# Side-chain changes in a minibinder against very short patch repair endonuclease

The target is very short patch repair endonuclease: MGDTHTKEQRRKNMQAIKSKSKLEDKVSSELWRRGLRFRRNVKSLFGQPDIAIKKYKIVIFIDSCFWHDCSIHGNKPKSNSAYWEKKLQRNKERDKEVTSYYQEIGWHVLRIWEHEFKENFTETINHIEAFIKKKKGKNEL

The starting minibinder is: QEETPEEYERLLEELVELIEEYSAKYGVSLEELYQMIYNLLKNKFTAMEAIMWIAAQVEEFAQ

Modelled complex:
Amino acid sequence: MGDTHTKEQRRKNMQAIKSKSKLEDKVSSELWRRGLRFRRNVKSLFGQPDIAIKKYKIVIFIDSCFWHDCSIHGNKPKSNSAYWEKKLQRNKERDKEVTSYYQEIGWHVLRIWEHEFKENFTETINHIEAFIKKKKGKNEL
Amino acid sequence: QEETPEEYERLLEELVELIEEYSAKYGVSLEELYQMIYNLLKNKFTAMEAIMWIAAQVEEFAQ
């Protein structure tokens, strides 16, 4: 393997790791096509929601199915298994803290698993659209 | 445990090397491995933790 080939392939692979998932792009494009307008990957908001509409106090999280549907999910490393389980539990607790925070300040939060899109993409998009439209109506009262 | 931007980039380079070794040795597709790493990082695993995860998997498959 030539060093130049490996170096260029490695750079491309790093970009794939840093890029947003194709699923999140597909979701965003469909919602946009339906006339919904929002910001993506808002790092300035607590918990860094995948979709946010600040005017209507809406945050939406697309949660990874890594722990449920991944073929590698059951292959957690045997070494340091207590460490990994504690890390996963802490992440779950953090997600609950984020959700509670927004609920306490009167924002509307929706969490959707990635596998819901795989099971029925259109129906899951319909759910998100309905959620947004319902909460926009509430804030206009 | 926040990694500096320089540490993060270096660790990502190391991680890519490990993924390529893992894929070649055990036949797991590179695309599947990259998706796994993306999901780990999205779930607030550090780059070092992702390396530890993959390295342990490689060691276990070597048995």
């Amino acid at each position: 393997m030539g060093d130049t080939h490996t170096k260029e392939q490695r750079r491309k692979n790093m970009q794939a790791i840093k890029s947003k998932s194709k699923l999140e792009d597909k979701v965003s494009s469909e919602l946009w096509r339906r006339g919904l307008r929002f910001r993506r990957n808002v790092k300035s908001l607590f918990g860094q929601p995948d979709i946010a509409i600040k005017k209507y106090k809406i945050v939406i999280f697309i949660d990874s199915c890594f722990w449920h549907d991944c073929s590698i999910h059951g292959n957690k490393p045997k070494s340091n298994s207590a460490y990994w389980e504690k890390k996963l539990q802490r992440n779950k607790e953090r997600d609950k803290e984020v959700t509670s925070y927004y609920q306490e300040i009167g924002w509307h939060v929706l969490r959707i698993w990635e596998h819901e899109f795989k099971e029925n993409f259109t129906e899951t998009i319909n759910h998100i659209e309905a959620f947004i439209k319902k909460k926009k109506g509430k804030n206009e009262l | 445990q926040e990694e500096t931007p320089e540490e993060y980039e270096r660790l990502l380079e190391e991680l890519v090397e490990l993924i390529e070794e893992y894929s070649a040795k055990y036949g797991v597709s590179l695309e599947e491995l990259y998706q796994m790493i993306y999901n780990l990082l999205k779930n607030k695993f550090t780059a070092m933790e992702a390396i530890m995860w993959i390295a342990a998997q490689v060691e276990e498959f070597a048995q």

All structures and outcomes here are computed predictions, not laboratory measurements.

## The binder loop and its flanking helices

Round 1 introduces Lys44Tyr, and the predicted complex appears more stable than that of the starting design. In the binder loop, lysine only grazes the target. Tyrosine lies against target Asn91 and Arg94 and hydrogen-bonds to Asp95, while its backbone bonds to Lys87. The ring and hydroxyl probably suit this polar patch by combining packing with hydrogen bonding. Despite some lost packing elsewhere, the change is carried forward in the running best.

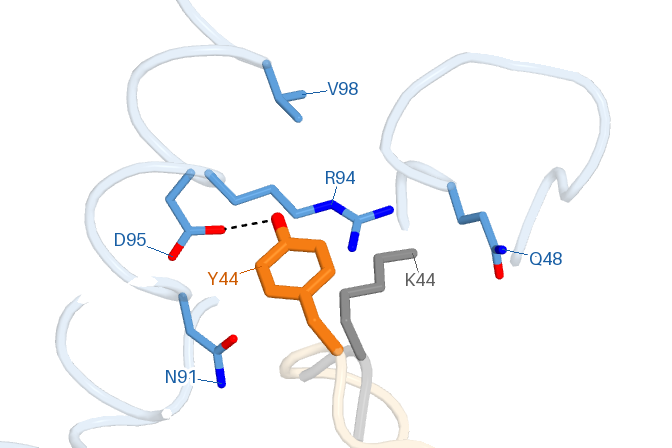
Lys44Tyr is shown with the old side chain gray, the new one orange, and target residues including Asn91, Arg94 and Asp95 blue. Dashes in these pictures mark polar contacts in a single prediction; the text follows the consensus of the predictions, so the two can differ.

In round 2, Gln35Asn, Tyr38Trp and Phe45Trp are together predicted to be strongly detrimental to binding. No reliable binding arrangement emerges. In the running best, binder Tyr38 hydrogen-bonds to target Glu24, and binder Phe45 nestles against target Trp84, Lys87 and Leu88. Tryptophan may be too bulky at either site, but the three effects cannot be separated.

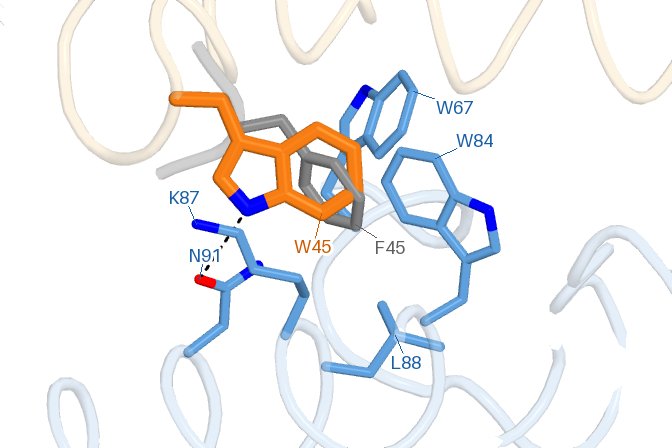
Phe45Trp is shown with target Trp67, Trp84, Lys87 and Leu88.

The round 3 variant, Gln57Val, is predicted to bind far worse than the running best. Glutamine, in the binder's third helix, hydrogen-bonds to the backbone of target Asn75 and rests against Pro77. A valine side chain cannot form that bond, but the variant cannot be placed with confidence, so the cause remains uncertain.

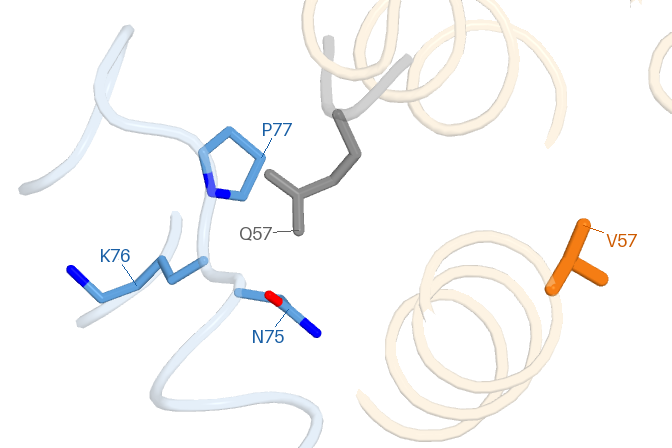
Gln57Val is overlaid on the earlier pose beside target Asn75, Lys76 and Pro77.

With Ile37Met and Glu49Arg in round 4, binding is expected to decrease sharply. Binder Ile37 had touched target Ile17, while binder Glu49 had formed a salt bridge with target Lys87 and a hydrogen bond to Tyr83. Arginine could repel that lysine, although there is no dependable model to confirm this or exclude an effect of the methionine.

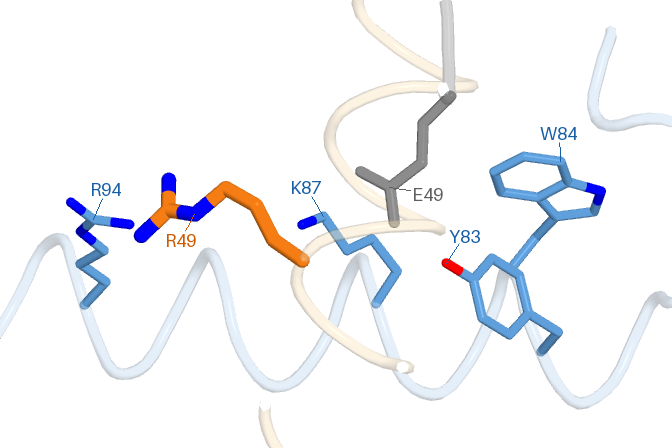
Glu49Arg is overlaid on the earlier pose beside target Tyr83, Trp84 and Lys87.

Round 5 combines Glu20Gln, Gln35Leu and Trp53Asp, which in silico look like a major downgrade. Binder Glu20 and Gln35 had been peripheral, whereas Trp53 had spread across target Asn75, Lys76, Pro77 and Trp84. Exchanging that broad ring for a small charged group plausibly contributes to the lack of a credible complex.

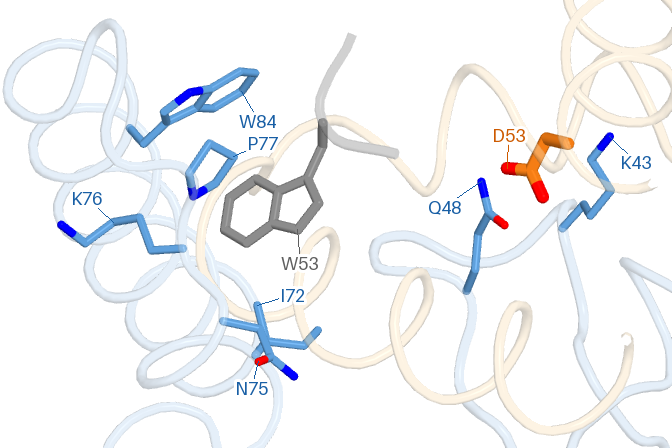
Trp53Asp is overlaid on the earlier pose beside target Lys76, Pro77 and Trp84.

For Tyr38Gln, Tyr44Thr and Trp53Asn in round 6, predicted binding is much weaker than for the running best. The binder's placement becomes uncertain. Smaller polar side chains replace the rings that had met the target around Glu24, Asn91 and Pro77, respectively, so the loss may be spread over several patches.

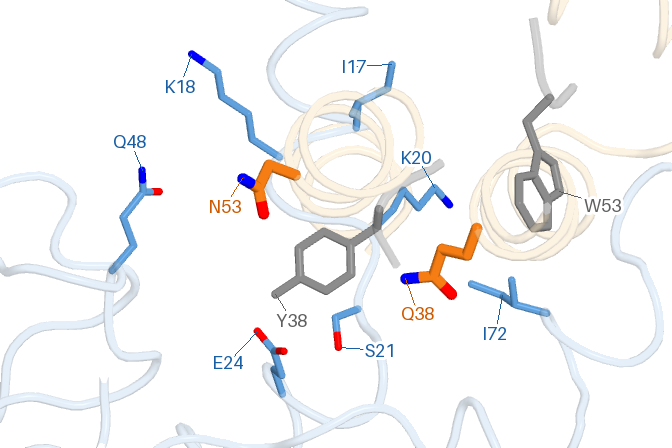
Tyr38Gln and Trp53Asn are overlaid on the earlier pose with target Lys20, Ser21, Glu24 and Ile72.

Carrying Glu9Arg, Asn39Met and Glu60Gln, the round 7 complex is predicted to be far less stable than the running best. Binder Glu9 had paired with target Lys18, binder Glu60 had bonded to the backbone of target Lys78, and binder Asn39 had made little contact. Losing negative charge near these lysines may be unfavorable, but the new geometry is too uncertain to tell.

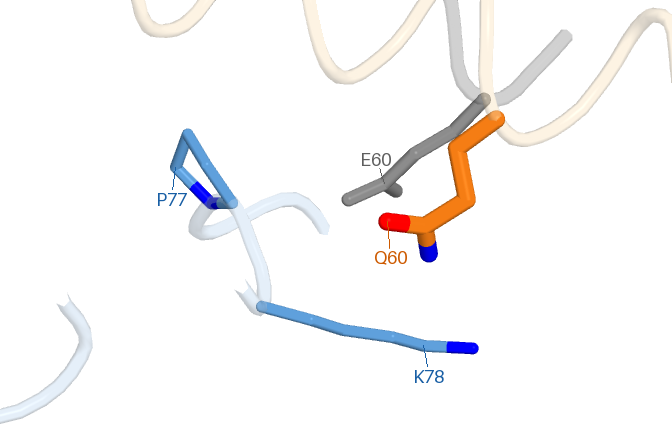
Glu60Gln is overlaid on the earlier pose beside target Pro77 and Lys78.

In round 8, Ile37Ala and Gln57Val are together predicted to be beneficial, and both are carried forward. Alanine, in the second helix, largely withdraws from target Ile17, while valine gives up the bond to target Asn75 but stays against Pro77. Elsewhere, binder Asn39, Trp53 and Glu60 gain contacts with target Ser64, Leu88 and Ser79, respectively. Since Gln57Val alone fares badly in round 3, alanine makes the difference in this background. It may let the binder settle differently, though its own contacts do not explain the gain.

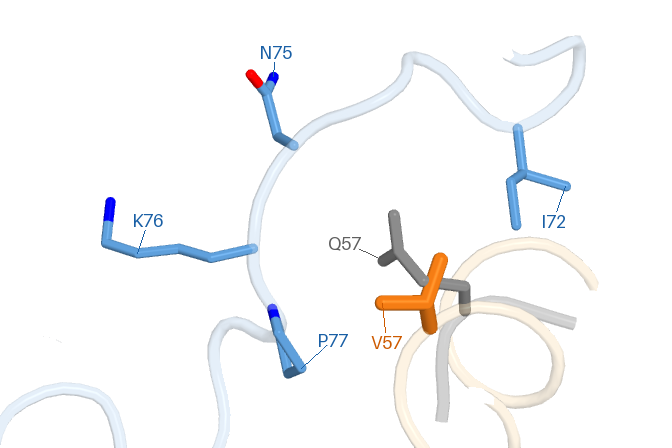
Gln57Val is shown with target Asn75, Lys76 and Pro77.

## The polar center and the edges of the interface

The round 9 variant, with Glu9Ile, Leu40Phe and Lys42Met, is predicted to bind far worse than the running best. It yields no trustworthy complex. Binder Lys42 had formed salt bridges with target Glu24 and Asp50 and a hydrogen bond to the backbone of Ile62, none of which methionine can reproduce. That loss is a likely contributor, although the accompanying changes remove a salt bridge to target Lys18 and enlarge the side chain facing target Phe66.

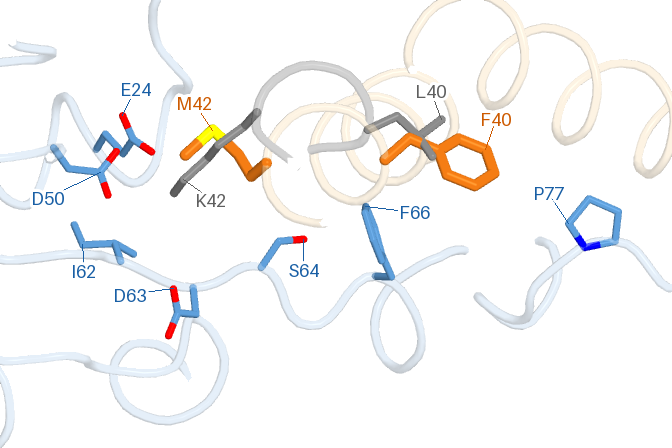
Lys42Met and Leu40Phe are overlaid on the earlier pose with target Glu24, Asp50, Ile62 and Phe66.

With Glu60Tyr in round 10, binding is expected to fall steeply. Near the end of the third helix, glutamate hydrogen-bonds to the backbone of target Lys78 and Ser79 and to the serine side chain. Tyrosine merely brushes Lys78, and binder Tyr44 also loses its bond to target Asp95. A carboxylate, able to accept several hydrogen bonds at once, seems better suited to this target loop.

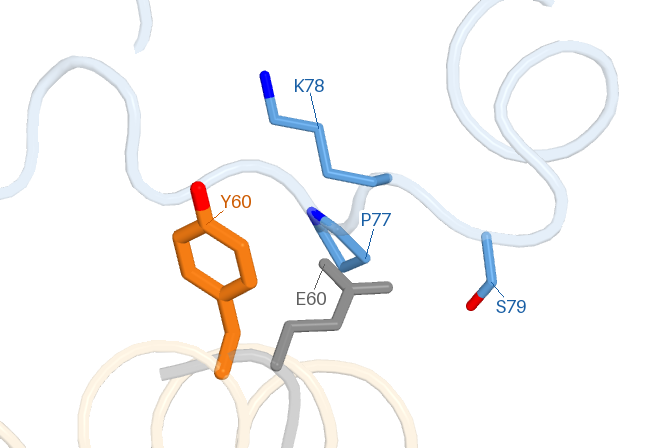
Glu60Tyr is shown with target Pro77, Lys78 and Ser79.

Round 11 makes Asn39Gln, which looks like an upgrade in silico and joins the running best. Asparagine, in the second helix, had hydrogen-bonded to target Ser64. Glutamine stays against that serine but bonds to target Glu114 instead. In this background, the extra length probably helps the amide reach a charged partner.

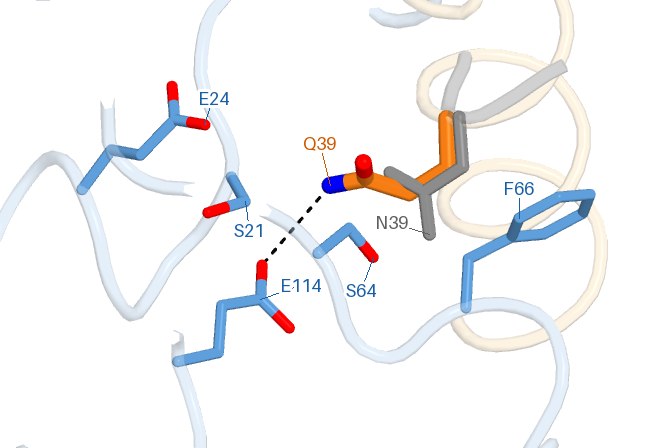
Asn39Gln is shown with target Ser64, Phe66 and Glu114.

For Glu9Tyr in round 12, computed binding is much weaker than for the running best. This first-helix glutamate now only skims target Met14, and tyrosine finds no lasting partner. Binder Lys42 loses its bond to the backbone of target Ile62, but the local contacts do not explain so large an effect.

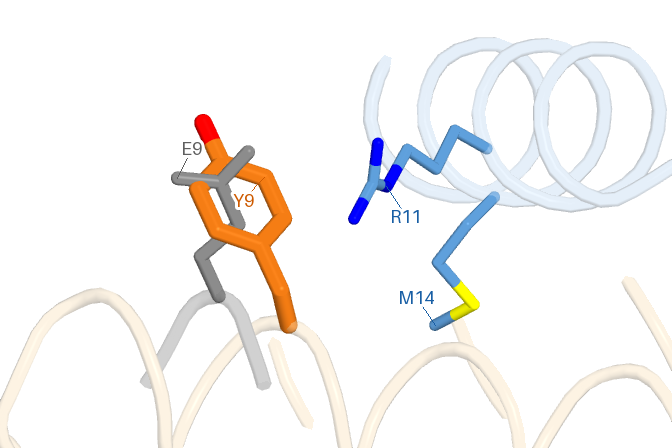
Glu9Tyr is shown with target Arg11 and Met14.

Carrying Gln39Asn, Asn43Arg and Phe61Arg, the modelled complex of round 13 appears more stable and becomes the running best. In the binder loop, Asn43 had offered a backbone hydrogen bond to target Asn91. Arginine instead forms a salt bridge with target Asp50, bonds to the backbone of Gln48 and lies against Trp67.

The restored binder Asn39 now reaches target Glu114 and bonds through its backbone to Trp67. Binder Arg61 only grazes target Asn75, where phenylalanine had no steady contact. Added positive charge beside target Asp50 is an attractive explanation, but no variant isolates it, and peripheral contacts also rearrange.

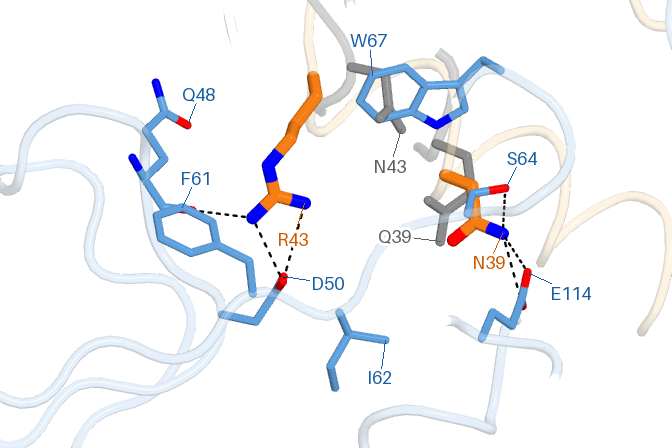
Gln39Asn and Asn43Arg are shown with target Gln48, Asp50, Trp67 and Glu114.

In round 14, Leu40Phe is predicted to be detrimental to binding. Both side chains reach from the second helix to target Trp67, so the larger ring gains no new partner. Binder Glu60 meanwhile loses a hydrogen bond to target Ser79, which suggests that the added bulk disturbs the fit.

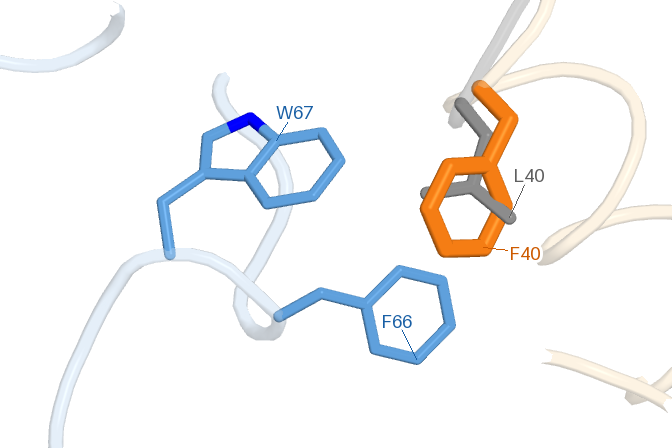
Leu40Phe is shown with target Phe66 and Trp67.

The round 15 variant, with Lys42Arg and Tyr44Asp, is predicted to bind worse than the running best. Arginine keeps the salt bridges to target Glu24 and Asp50 but loses the bond to Ile62. Aspartate pairs with target Arg94, at the cost of the ring's packing and its bond to Asp95. Binder Tyr38 also lets go of target Glu24, and binder Arg43 loses its salt bridge. Matching charges alone seems insufficient to preserve this network.

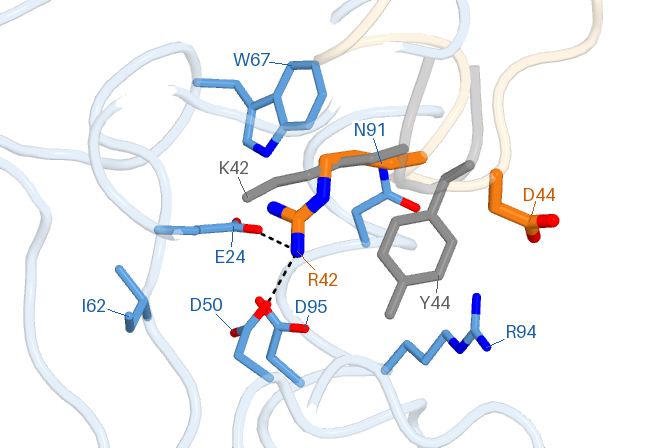
Tyr44Asp and Lys42Arg are shown with target Glu24, Asp50, Ile62, Arg94 and Asp95.

## The first helix and the binder loop

With Leu15Asn in round 16, binding is expected to decrease greatly. Leucine makes only marginal contact with target Ile17, and asparagine makes none that persists. The binder shifts, its first helix losing packing against target Arg10, Asn13 and Ile17 while new salt bridges form. Leucine may help hold this helix in place, a role for which the polar, weakly helix-forming asparagine is ill suited.

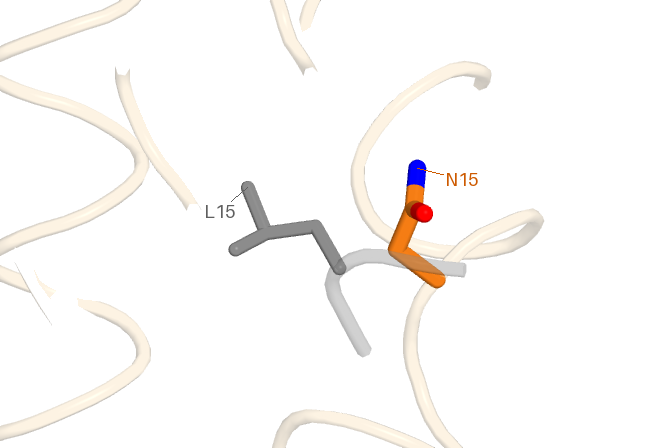
Leu15Asn is shown with the old binder overlaid on the new pose and no target residue near enough to draw.

Round 17 combines Tyr8Ile, Glu31Arg and Tyr44Leu, which computationally look like a severe downgrade. No well-defined complex results. Binder Tyr8 had scarcely met target Met14, but Glu31Arg puts a positive charge near target Lys22, and Tyr44Leu removes both the ring lying against target Trp67 and the hydroxyl bonded to Asp95. Their separate contributions are unknown.

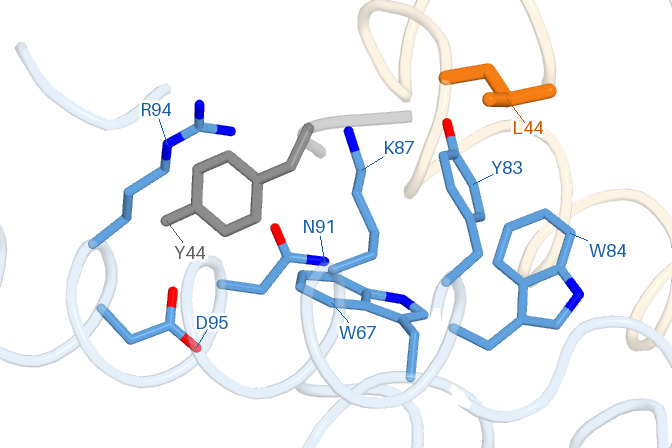
Tyr44Leu is overlaid on the earlier pose beside target Trp67, Asn91, Arg94 and Asp95.

## The interface as a whole

The best design overall comes from round 13 and is predicted to bind far better than the start. It carries Ile37Ala, Asn43Arg, Lys44Tyr, Gln57Val and Phe61Arg.

Its sequence is: QEETPEEYERLLEELVELIEEYSAKYGVSLEELYQMAYNLLKRYFTAMEAIMWIAAVVEERAQ

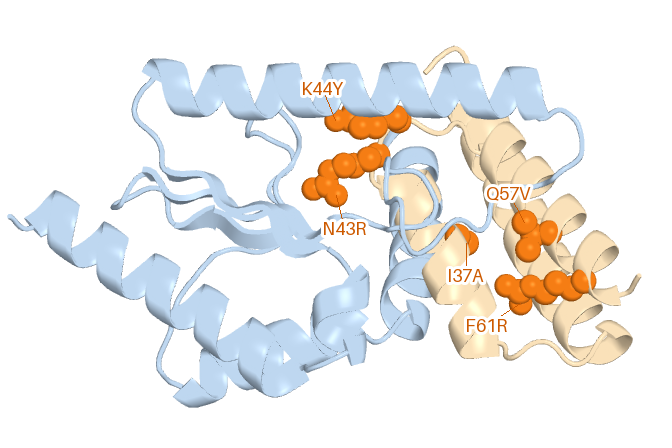
The final complex is shown with the target pale blue, the binder pale orange and the side chains that differ from the start as orange spheres.

The predictions favor positive charge facing target Glu24 and Asp50, supplied by binder Lys42 and Arg43, with an amide at binder position 39 bonding to target Glu114. Around this center, they favor tyrosines at binder positions 38 and 44, which combine packing with hydrogen bonds to target Glu24 and Asp95. The aromatic binder residues Phe45 and Trp53 cover the surface around target Trp84, while the carboxylates of binder Glu49 and Glu60 engage target Lys87 and the Lys78–Ser79 loop, respectively. Several of these preferences rest on contacts and combined changes; those for binder Tyr44 and Glu60 have support from single changes.

On the binder, the predictions disfavor tyrosine at positions 9 and 60, phenylalanine at 40 and asparagine in place of Leu15, as well as combinations that strip away the interface rings or salt bridges. Valine at position 57 is favored only alongside the small alanine at 37.